# A helical minibinder on an NTP transferase domain

The surface this binder covers centres on one helix of an NTP transferase domain-containing protein from Pseudomonadota. A proline, a tyrosine and a leucine offer nonpolar packing, two glycines leave backbone exposed, and charged residues lie alongside.

Target sequence: MSKHVAMIMPMAGRGSRFAKEGEILPKPLIQIAGKPFFYWATLGIVREMPGIQLVYIVLQEHVEKFAIDHKIRDYFPDAEVVAIAEVTSGALETALKASTHVDQEASIIVNDCDHAFSYSRLNSACEALSSGVDGFLSHFQSREPHFSFAEYSGDGALVRTAEKDAISNLAIAGIYGFSSFRALSLASERYALDCPYPELFISGVYNEMLKKGALVRGFSVDFHIPFGTPEEYGRALGRVAELESLEQ

Starting binder, 64 residues: SFTRWEKIVLLGVVKVAREFPDDPEKVEELYKAVEEVSPEMAAKAREMVNKPTIEELEKWVNED

Here is the predicted structure of the unmutated complex.
């Protein structure tokens, strides 16, 4: 029996003032190339895994003010939408709110809402999670210091991750694989006690897993388009053809 | 006038446009994408393709 895989998209952060009438627009609902951010971020996953369970974590305020749950289901009719009452400390804590909506033994992809990507290796990454690999990281080539980075041994095992420190040319795309929700949850509890960063960056969960002997593999995306900041958004407008290629 | 968000978006747009000085088709595709966001932003981006410097644009972002 194939291991079940679920995608969790944390989307419960504060909004931005992109809304025309001065309302705070949730970041996942900001549009690029005529579609909202969450659509592009999801499309990179469902193109490769069309039957994957989709779980979105949103603020209840955004359900009430923007009908974000209906907007998600307009694109992905079978999506599960979990509304939480208050913002959390960050994306990791938000992702963990999916606990009652996923099988504890299901493999997990935690996916950011503010990027687009093509990921032909995604099925191979998920198959590795069924074959003794405890987690995967997703990579593109960069040395820009604001990204997270990973270093691998000669046999392809993760040695460490580093937030905002270019220890390699392997920048981390915000598609994070874990062999089970239980494993993600346990590692996150230990990480919260021992985190060296001012925030619980998801890349740091892997360093905690490594302390317990976890095996983590890296897989390259075909391309990665971040648009989570206004400057990144402006740059992404030069990559609309790549965005549109994901719809083909 | 432009909001701070719009000015920062335009900074990103201008940086991309200047990376392709010899590819007018690529740059025109960029401006069409900007026009879908705002015709006024696209007009501004076209105006700024050669001037000001990136440093001057960063200064402009911080005005207002």
């Amino acid at each position: 029996m194939s291991k079940h895989v679920a995608m969790i998209m944390p989307m419960a952060g504060r909004g931005s003032r992109f809304a025309k009438e001065g309302e705070i627009l949730p970041k996942p609902l900001i549009q690029i190339a005529g579609k909202p951010f969450f659509y592009w971020a999801t499309l990179g996953i469902v193109r490769e895994m069309p039957g994957i369970q989709l779980v979105y974590i949103v603020l209840q305020e955004h359900v009430e003010k923007f009908a974000i749950d209906h907007k998600i289901r307009d694109y992905f009719p079978d999506a599960e939408v979990v509304a939480i009452a208050e913002v959390t400390s960050g994306a990791l804590e938000t992702a963990l709110k999916a606990s009652t909506h996923v099988d504890q033994e299901a493999s997990i992809i935690v996916n950011d809402c503010d990027h687009a990507f093509s990921y032909s290796r995604l099925n191979s990454a998920c198959e590795a999670l069924s074959s003794g690999v405890d987690g995967f990281l997703s990579h593109f080539q960069s040395r820009e210091p604001h990204f997270s980075f990973a270093e691998y041994s000669g046999d392809g095992a993760l040695v460490r991750t580093a937030e905002k420190d270019a220890i390699s040319n392997l920048a981390i795309a915000g598609i994070y694989g874990f062999s089970s929700f239980r494993a993600l949850s346990l590692a996150s509890e230990r990480y919260a006690l021992d985190c060296p960063y001012p925030e619980l960056f998801i890349s740091g969960v892997y360093n905690e897993m490594l302390k317990k002997g976890a095996l983590v593999r890296g897989f390259s995306v075909d391309f990665h388009i971040p648009f989570g900041t206004p400057e990144e958004y402006g740059r992404a407008l030069g990559r609309v053809a790549e965005l549109e290629s994901l719809e083909q | 006038s432009f909001t701070r968000w719009e000015k920062i978006v335009l900074l990103g747009v201008v940086k991309v446009a200047r990376e392709f000085p010899d590819d007018p088709e690529k740059v025109e595709e960029l401006y069409k994408a900007v026009e879908e966001v705002s015709p006024e932003m696209a007009a501004k981006a076209r105006e700024m393709v050669n001037k000001p410097t990136i440093e001057e644009l960063e200064k402009w972002v911080n005005e207002d």

All structures and binding outcomes here come from computation, not measurement. Each variant is made from, and compared with, the template, the best design so far. Edits are always to the binder, and residues numbered above 200 belong to the target.

## The first helix at Pro230 and its surroundings

With isoleucine 8 changed to leucine, predicted binding is enhanced. Ile8 rests against Pro230 and Glu231, whereas Leu8 keeps only the proline. Contacts alone do not explain the gain, though leucine's greater helix propensity may contribute. This variant becomes the template.

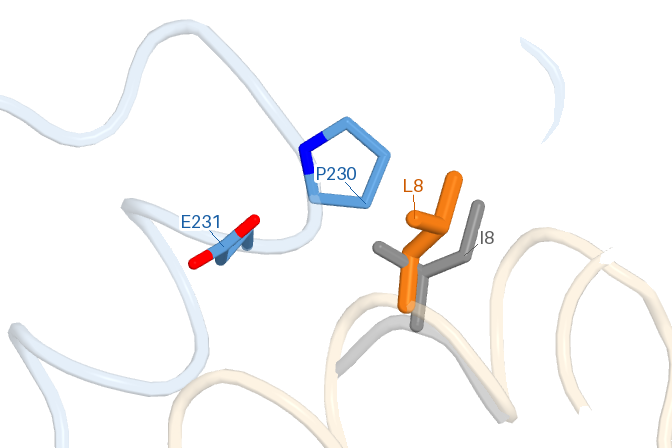
Isoleucine 8 (gray, old) to leucine (orange, new), with target Pro230 and Glu231 (blue). Only one of the repeated predictions is pictured each time, with dashes for its possible hydrogen bonds; some don't hold up in repeat predictions, and the text doesn't count them.

According to the model, combining glutamate 6 to glutamine, leucine 8 to isoleucine and glycine 12 to serine leaves binding about the same. Ser12 hydrogen-bonds to the Glu231 backbone, and binder Arg4 pairs with target Glu21, but binder Lys15 loses its salt bridge to Glu231. Gains and losses may cancel, and the template stands.

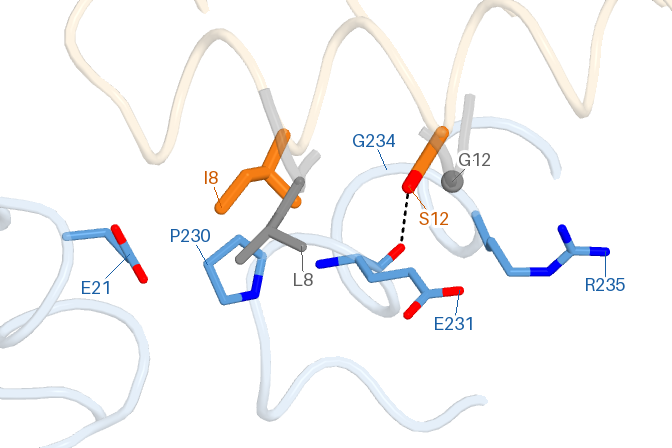
Glycine 12 to serine and leucine 8 to isoleucine, with target Glu21, Pro230, Glu231 and Gly234.

If tryptophan 5 to leucine, valine 9 to isoleucine and lysine 51 to threonine were made together, predicted binding would improve. Trp5 spans target Phe18, Pro230 and Tyr233; the smaller Leu5 meets Pro230 and target Glu21, which also gains packing from binder Leu8 and a salt bridge from binder Arg4. Ile9 keeps valine's partners, Pro230 and Tyr233, perhaps covering them more fully with its extra carbon. Position 51 makes no lasting contact. No edit can be credited alone, and all three enter the template.

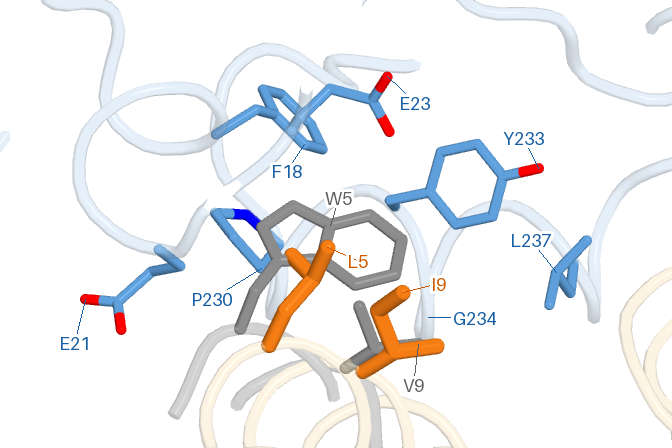
Tryptophan 5 to leucine and valine 9 to isoleucine, with target Phe18, Glu21, Pro230 and Tyr233.

In the modelled complex, arginine 46 to lysine is affinity-neutral. This third-helix position keeps its charge and engages the target in neither form. The edit is not kept.

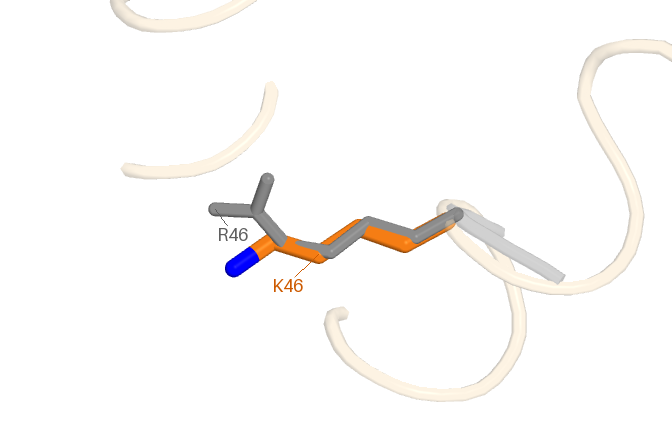
Arginine 46 to lysine, with no target residue nearby.

## The first helix's inner face and the binder's exterior

Given valine for isoleucine 9, asparagine for glycine 12 and histidine for valine 13, the binder is predicted to bind far less readily. The model cannot place it reliably, so new contacts are unknown. Valine already served at position 9 in the starting design, which casts suspicion on the two enlarged side chains facing Gly234.

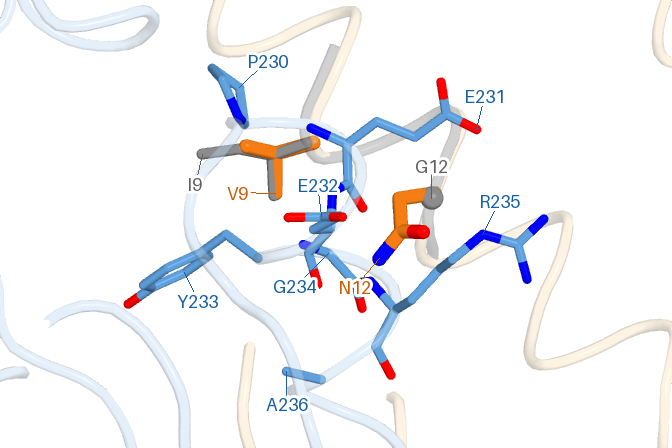
Isoleucine 9 to valine and glycine 12 to asparagine, overlaid on the template pose beside target Pro230, Glu231, Tyr233 and Gly234.

With the edits glutamate 6 to glutamine, arginine 18 to phenylalanine and methionine 48 to leucine, predicted binding is preserved. None of these positions touches the target consistently, before or after. Packing shifts a little elsewhere, and the template is retained.

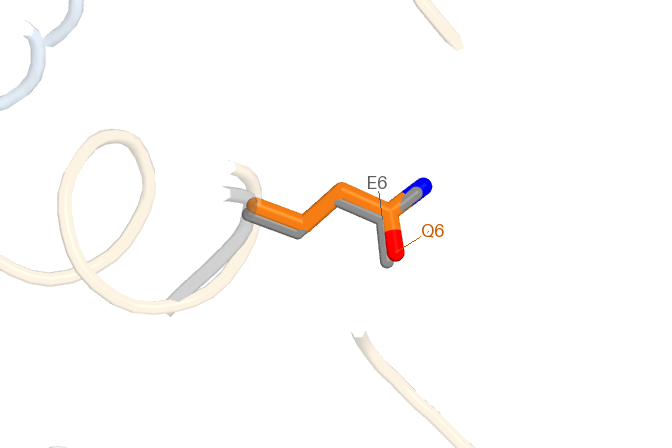
Glutamate 6 to glutamine, with no target residue nearby.

According to the model, isoleucine 9 to serine greatly decreases binding. Ile9 lies against the rings of Pro230 and Tyr233; with serine, no convincing complex forms. A short, polar side chain probably cannot replace that hydrophobic packing.

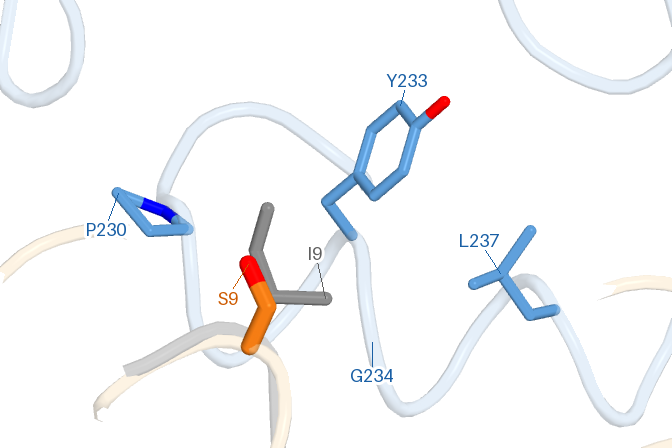
Isoleucine 9 to serine, overlaid on the template pose beside target Pro230, Tyr233, Gly234 and Leu237.

If lysine 32 were changed to arginine, binding would be expected to stay much the same. Neither cationic side chain holds a target contact, and the template keeps lysine.

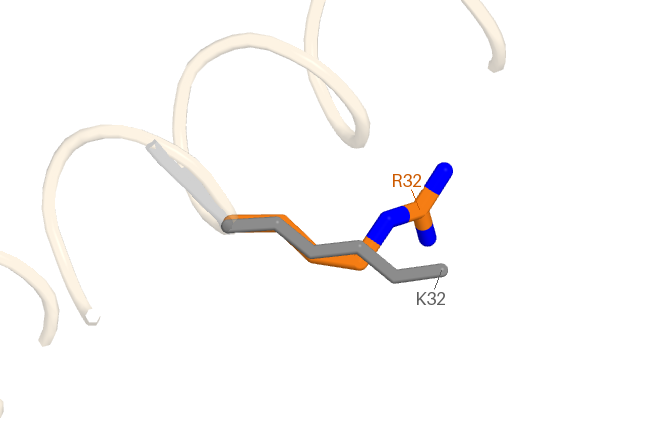
Lysine 32 to arginine, with no target residue in range.

Aspartate 23 to asparagine is computed to be affinity-neutral. It removes a charge from a binder loop outside the interface and is not carried forward.

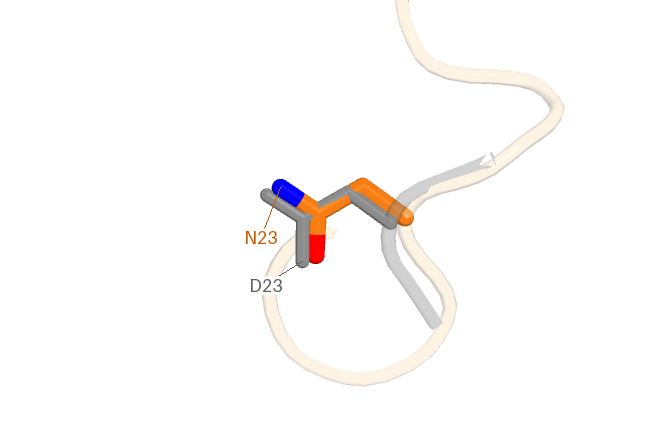
Aspartate 23 to asparagine, with no target residue in range.

## Around Gly234

Carrying lysine 7 to arginine, valine 13 to alanine and glutamate 40 to alanine, the binder is predicted to bind as before. Positions 7 and 40 have no steady partner on the target. Val13 sits against Gly234, while Ala13 only grazes Gly234 and Arg235, suggesting that valine's packing is dispensable. The template is unchanged.

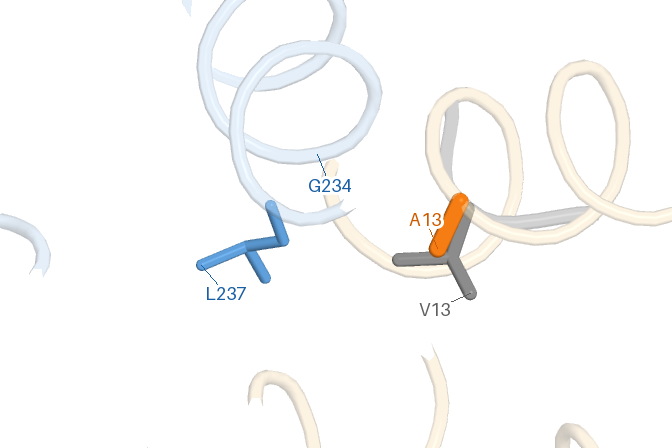
Valine 13 to alanine, with target Gly234 and Leu237.

With glycine 12 changed to tyrosine, predicted binding is sharply diminished. Glycine merely brushes Glu231, Gly234 and Arg235. Tyrosine presses against the first two, but the binder loses the contacts of Ile9 with Pro230, Leu11 with Glu231 and Val13 with Gly234. The ring seems to wedge the helices apart, gaining contacts at its neighbours' expense.

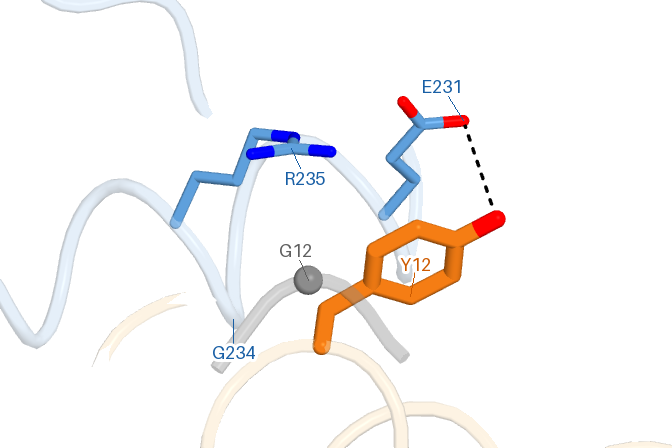
Glycine 12 to tyrosine, with target Glu231, Gly234 and Arg235.

In the model, isoleucine 9 to histidine, valine 34 to alanine and valine 37 to isoleucine together decrease binding severely. In the template, Ile9 covers Pro230 and Tyr233, and both valines meet Leu237; the variant has no dependable placement. A polar ring at position 9 is a plausible cause, given the serine result, but the other edits may contribute.

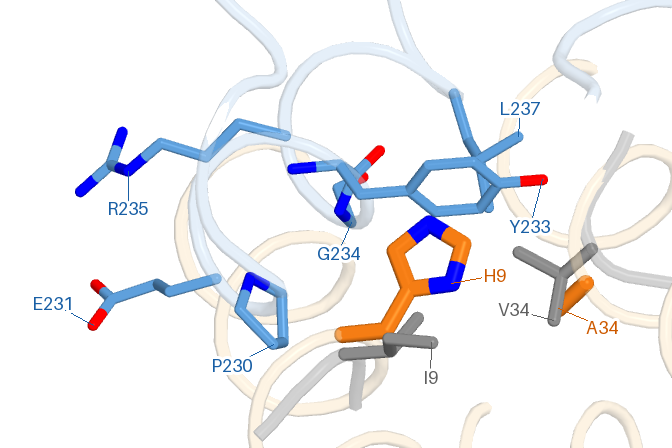
Isoleucine 9 to histidine and valine 34 to alanine, overlaid on the template pose beside target Pro230, Tyr233 and Leu237.

If glycine 12 to leucine, valine 13 to histidine and valine 37 to methionine were combined, predicted binding would be badly compromised. No reliable arrangement emerges. Crowding near Gly234 would fit the tyrosine result, although methionine could also disturb packing at Leu237.

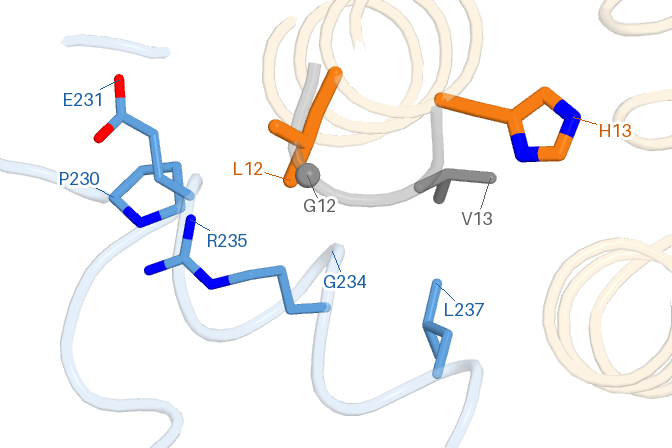
Glycine 12 to leucine and valine 13 to histidine, with target Glu231, Gly234, Arg235 and Leu237.

## Leu237 and the span of both contact helices

For the modelled complex, valine 34 to methionine is an affinity-reducing edit. Both residues contact Leu237, so no change of partner explains the loss. The longer, more flexible methionine may fit less neatly than compact valine.

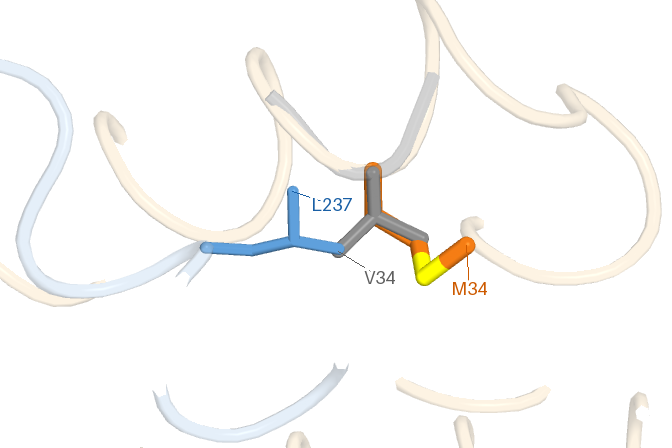
Valine 34 to methionine, with target Leu237.

Bearing leucine 5 to valine, isoleucine 9 to glutamate and leucine 30 to phenylalanine, the binder is expected to bind much less readily. The original residues cover Pro230, Tyr233 and Leu237 between them, while the variant's position is uncertain. Burying a carboxylate at position 9 is probably costly, though its effect is not isolated.

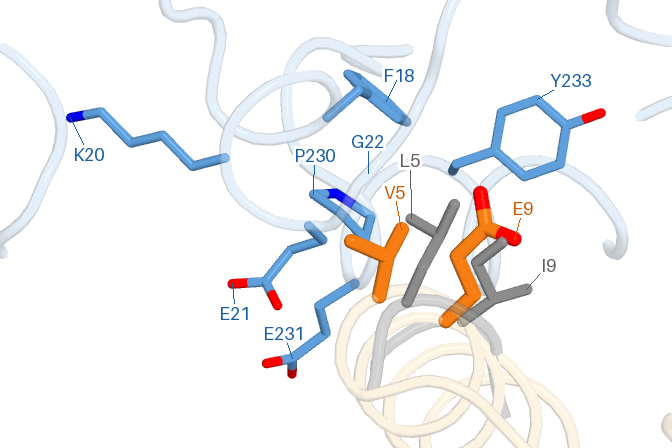
Isoleucine 9 to glutamate and leucine 5 to valine, overlaid on the template pose beside target Phe18, Glu21, Pro230 and Tyr233.

With leucine 8 to tyrosine, isoleucine 9 to leucine and valine 13 to tryptophan, computed binding is greatly diminished. The model settles on no trustworthy complex. Large aromatic rings may not fit where aliphatic residues met Pro230 and Gly234, so hydrophobicity alone appears insufficient.

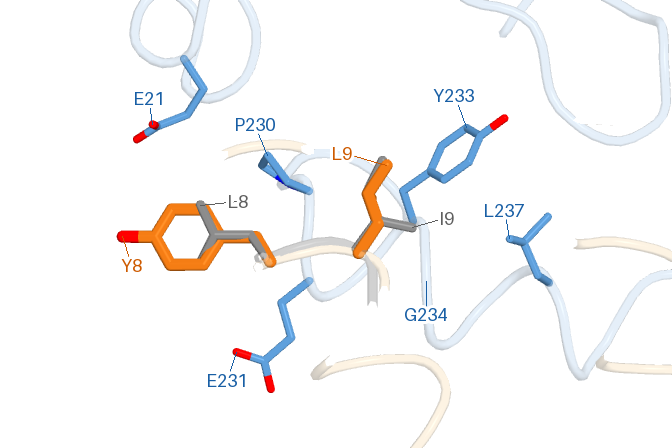
Leucine 8 to tyrosine and isoleucine 9 to leucine, overlaid on the template pose beside target Glu21, Pro230 and Tyr233.

According to the model, leucine 11 to arginine, valine 13 to isoleucine and lysine 26 to leucine jointly cause a large decrease in binding. In the template, Leu11 leans on Glu231, Val13 meets Gly234 and Lys26 skims Gly238. Arginine could in principle pair with Glu231, yet no credible complex results. Extra bulk at position 13 is one possibility, but the cause is unresolved.

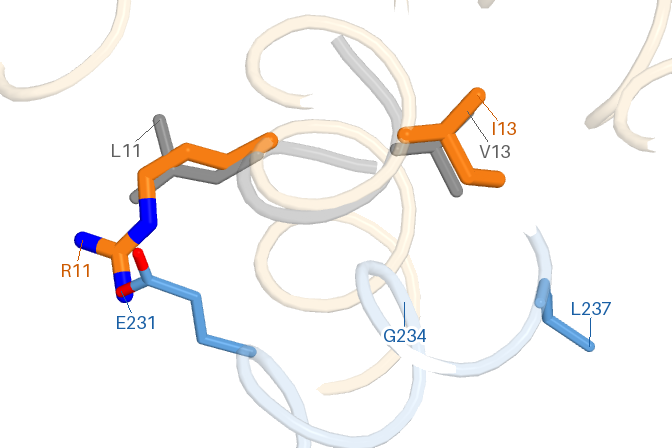
Valine 13 to isoleucine and leucine 11 to arginine, overlaid on the template pose beside target Glu231, Gly234 and Leu237.

If leucine 30 were changed to arginine, predicted binding would suffer heavily. Leu30 nestles against Leu237 and Gly238, whereas the variant cannot be placed with confidence. This patch presumably offers a long, charged side chain little compensation for the water it must shed.

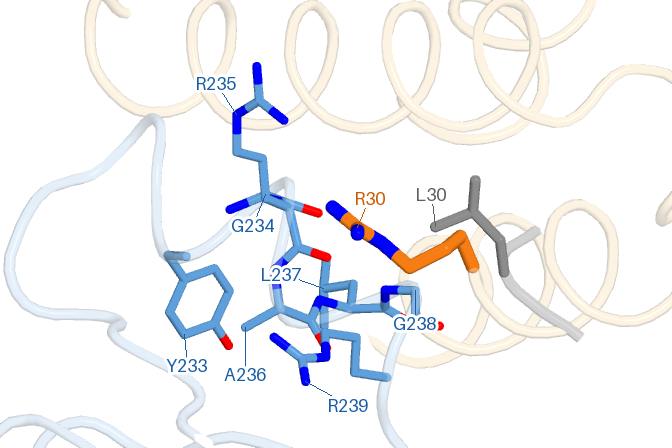
Leucine 30 to arginine, overlaid on the template pose beside target Arg235, Leu237, Gly238 and Arg239.

## The whole interface

The best design carries tryptophan 5 to leucine, isoleucine 8 to leucine, valine 9 to isoleucine and lysine 51 to threonine. It is predicted to bind far better than the start, through a confidently modelled interface.

Final sequence: SFTRLEKLILLGVVKVAREFPDDPEKVEELYKAVEEVSPEMAAKAREMVNTPTIEELEKWVNED

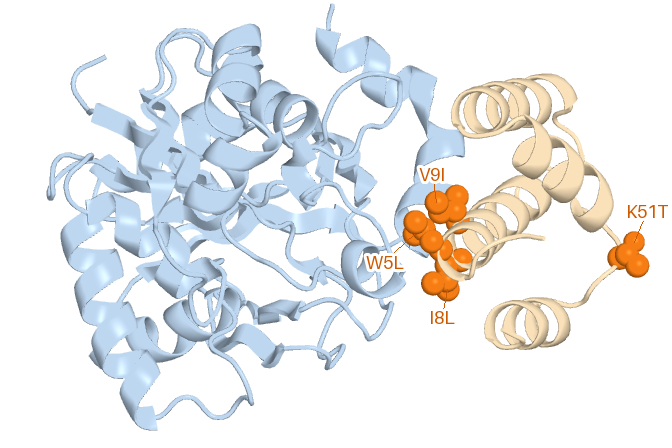
The final complex, with the target pale blue, the binder pale orange and the changed side chains as orange spheres.

The predictions favor medium-sized aliphatic side chains on two binder helices. Leu5, Leu8 and Ile9 surround Pro230, with Ile9 also reaching Tyr233, while Leu30, Ala33, Val34 and Val37 enclose Leu237. Between these clusters, the surface around Gly234 calls for small residues: glycine or perhaps serine at binder position 12, and valine or alanine at 13.

Charge sits at the rim, where binder Arg4, Lys15 and Glu19 pair with target Glu21, Glu231 and Arg235 respectively, although no edit tests these bridges directly. Edits confined to the binder's exterior change little. The predictions argue against polarity at position 9, bulk at 12 and probably 13, arginine at 30 and methionine at 34.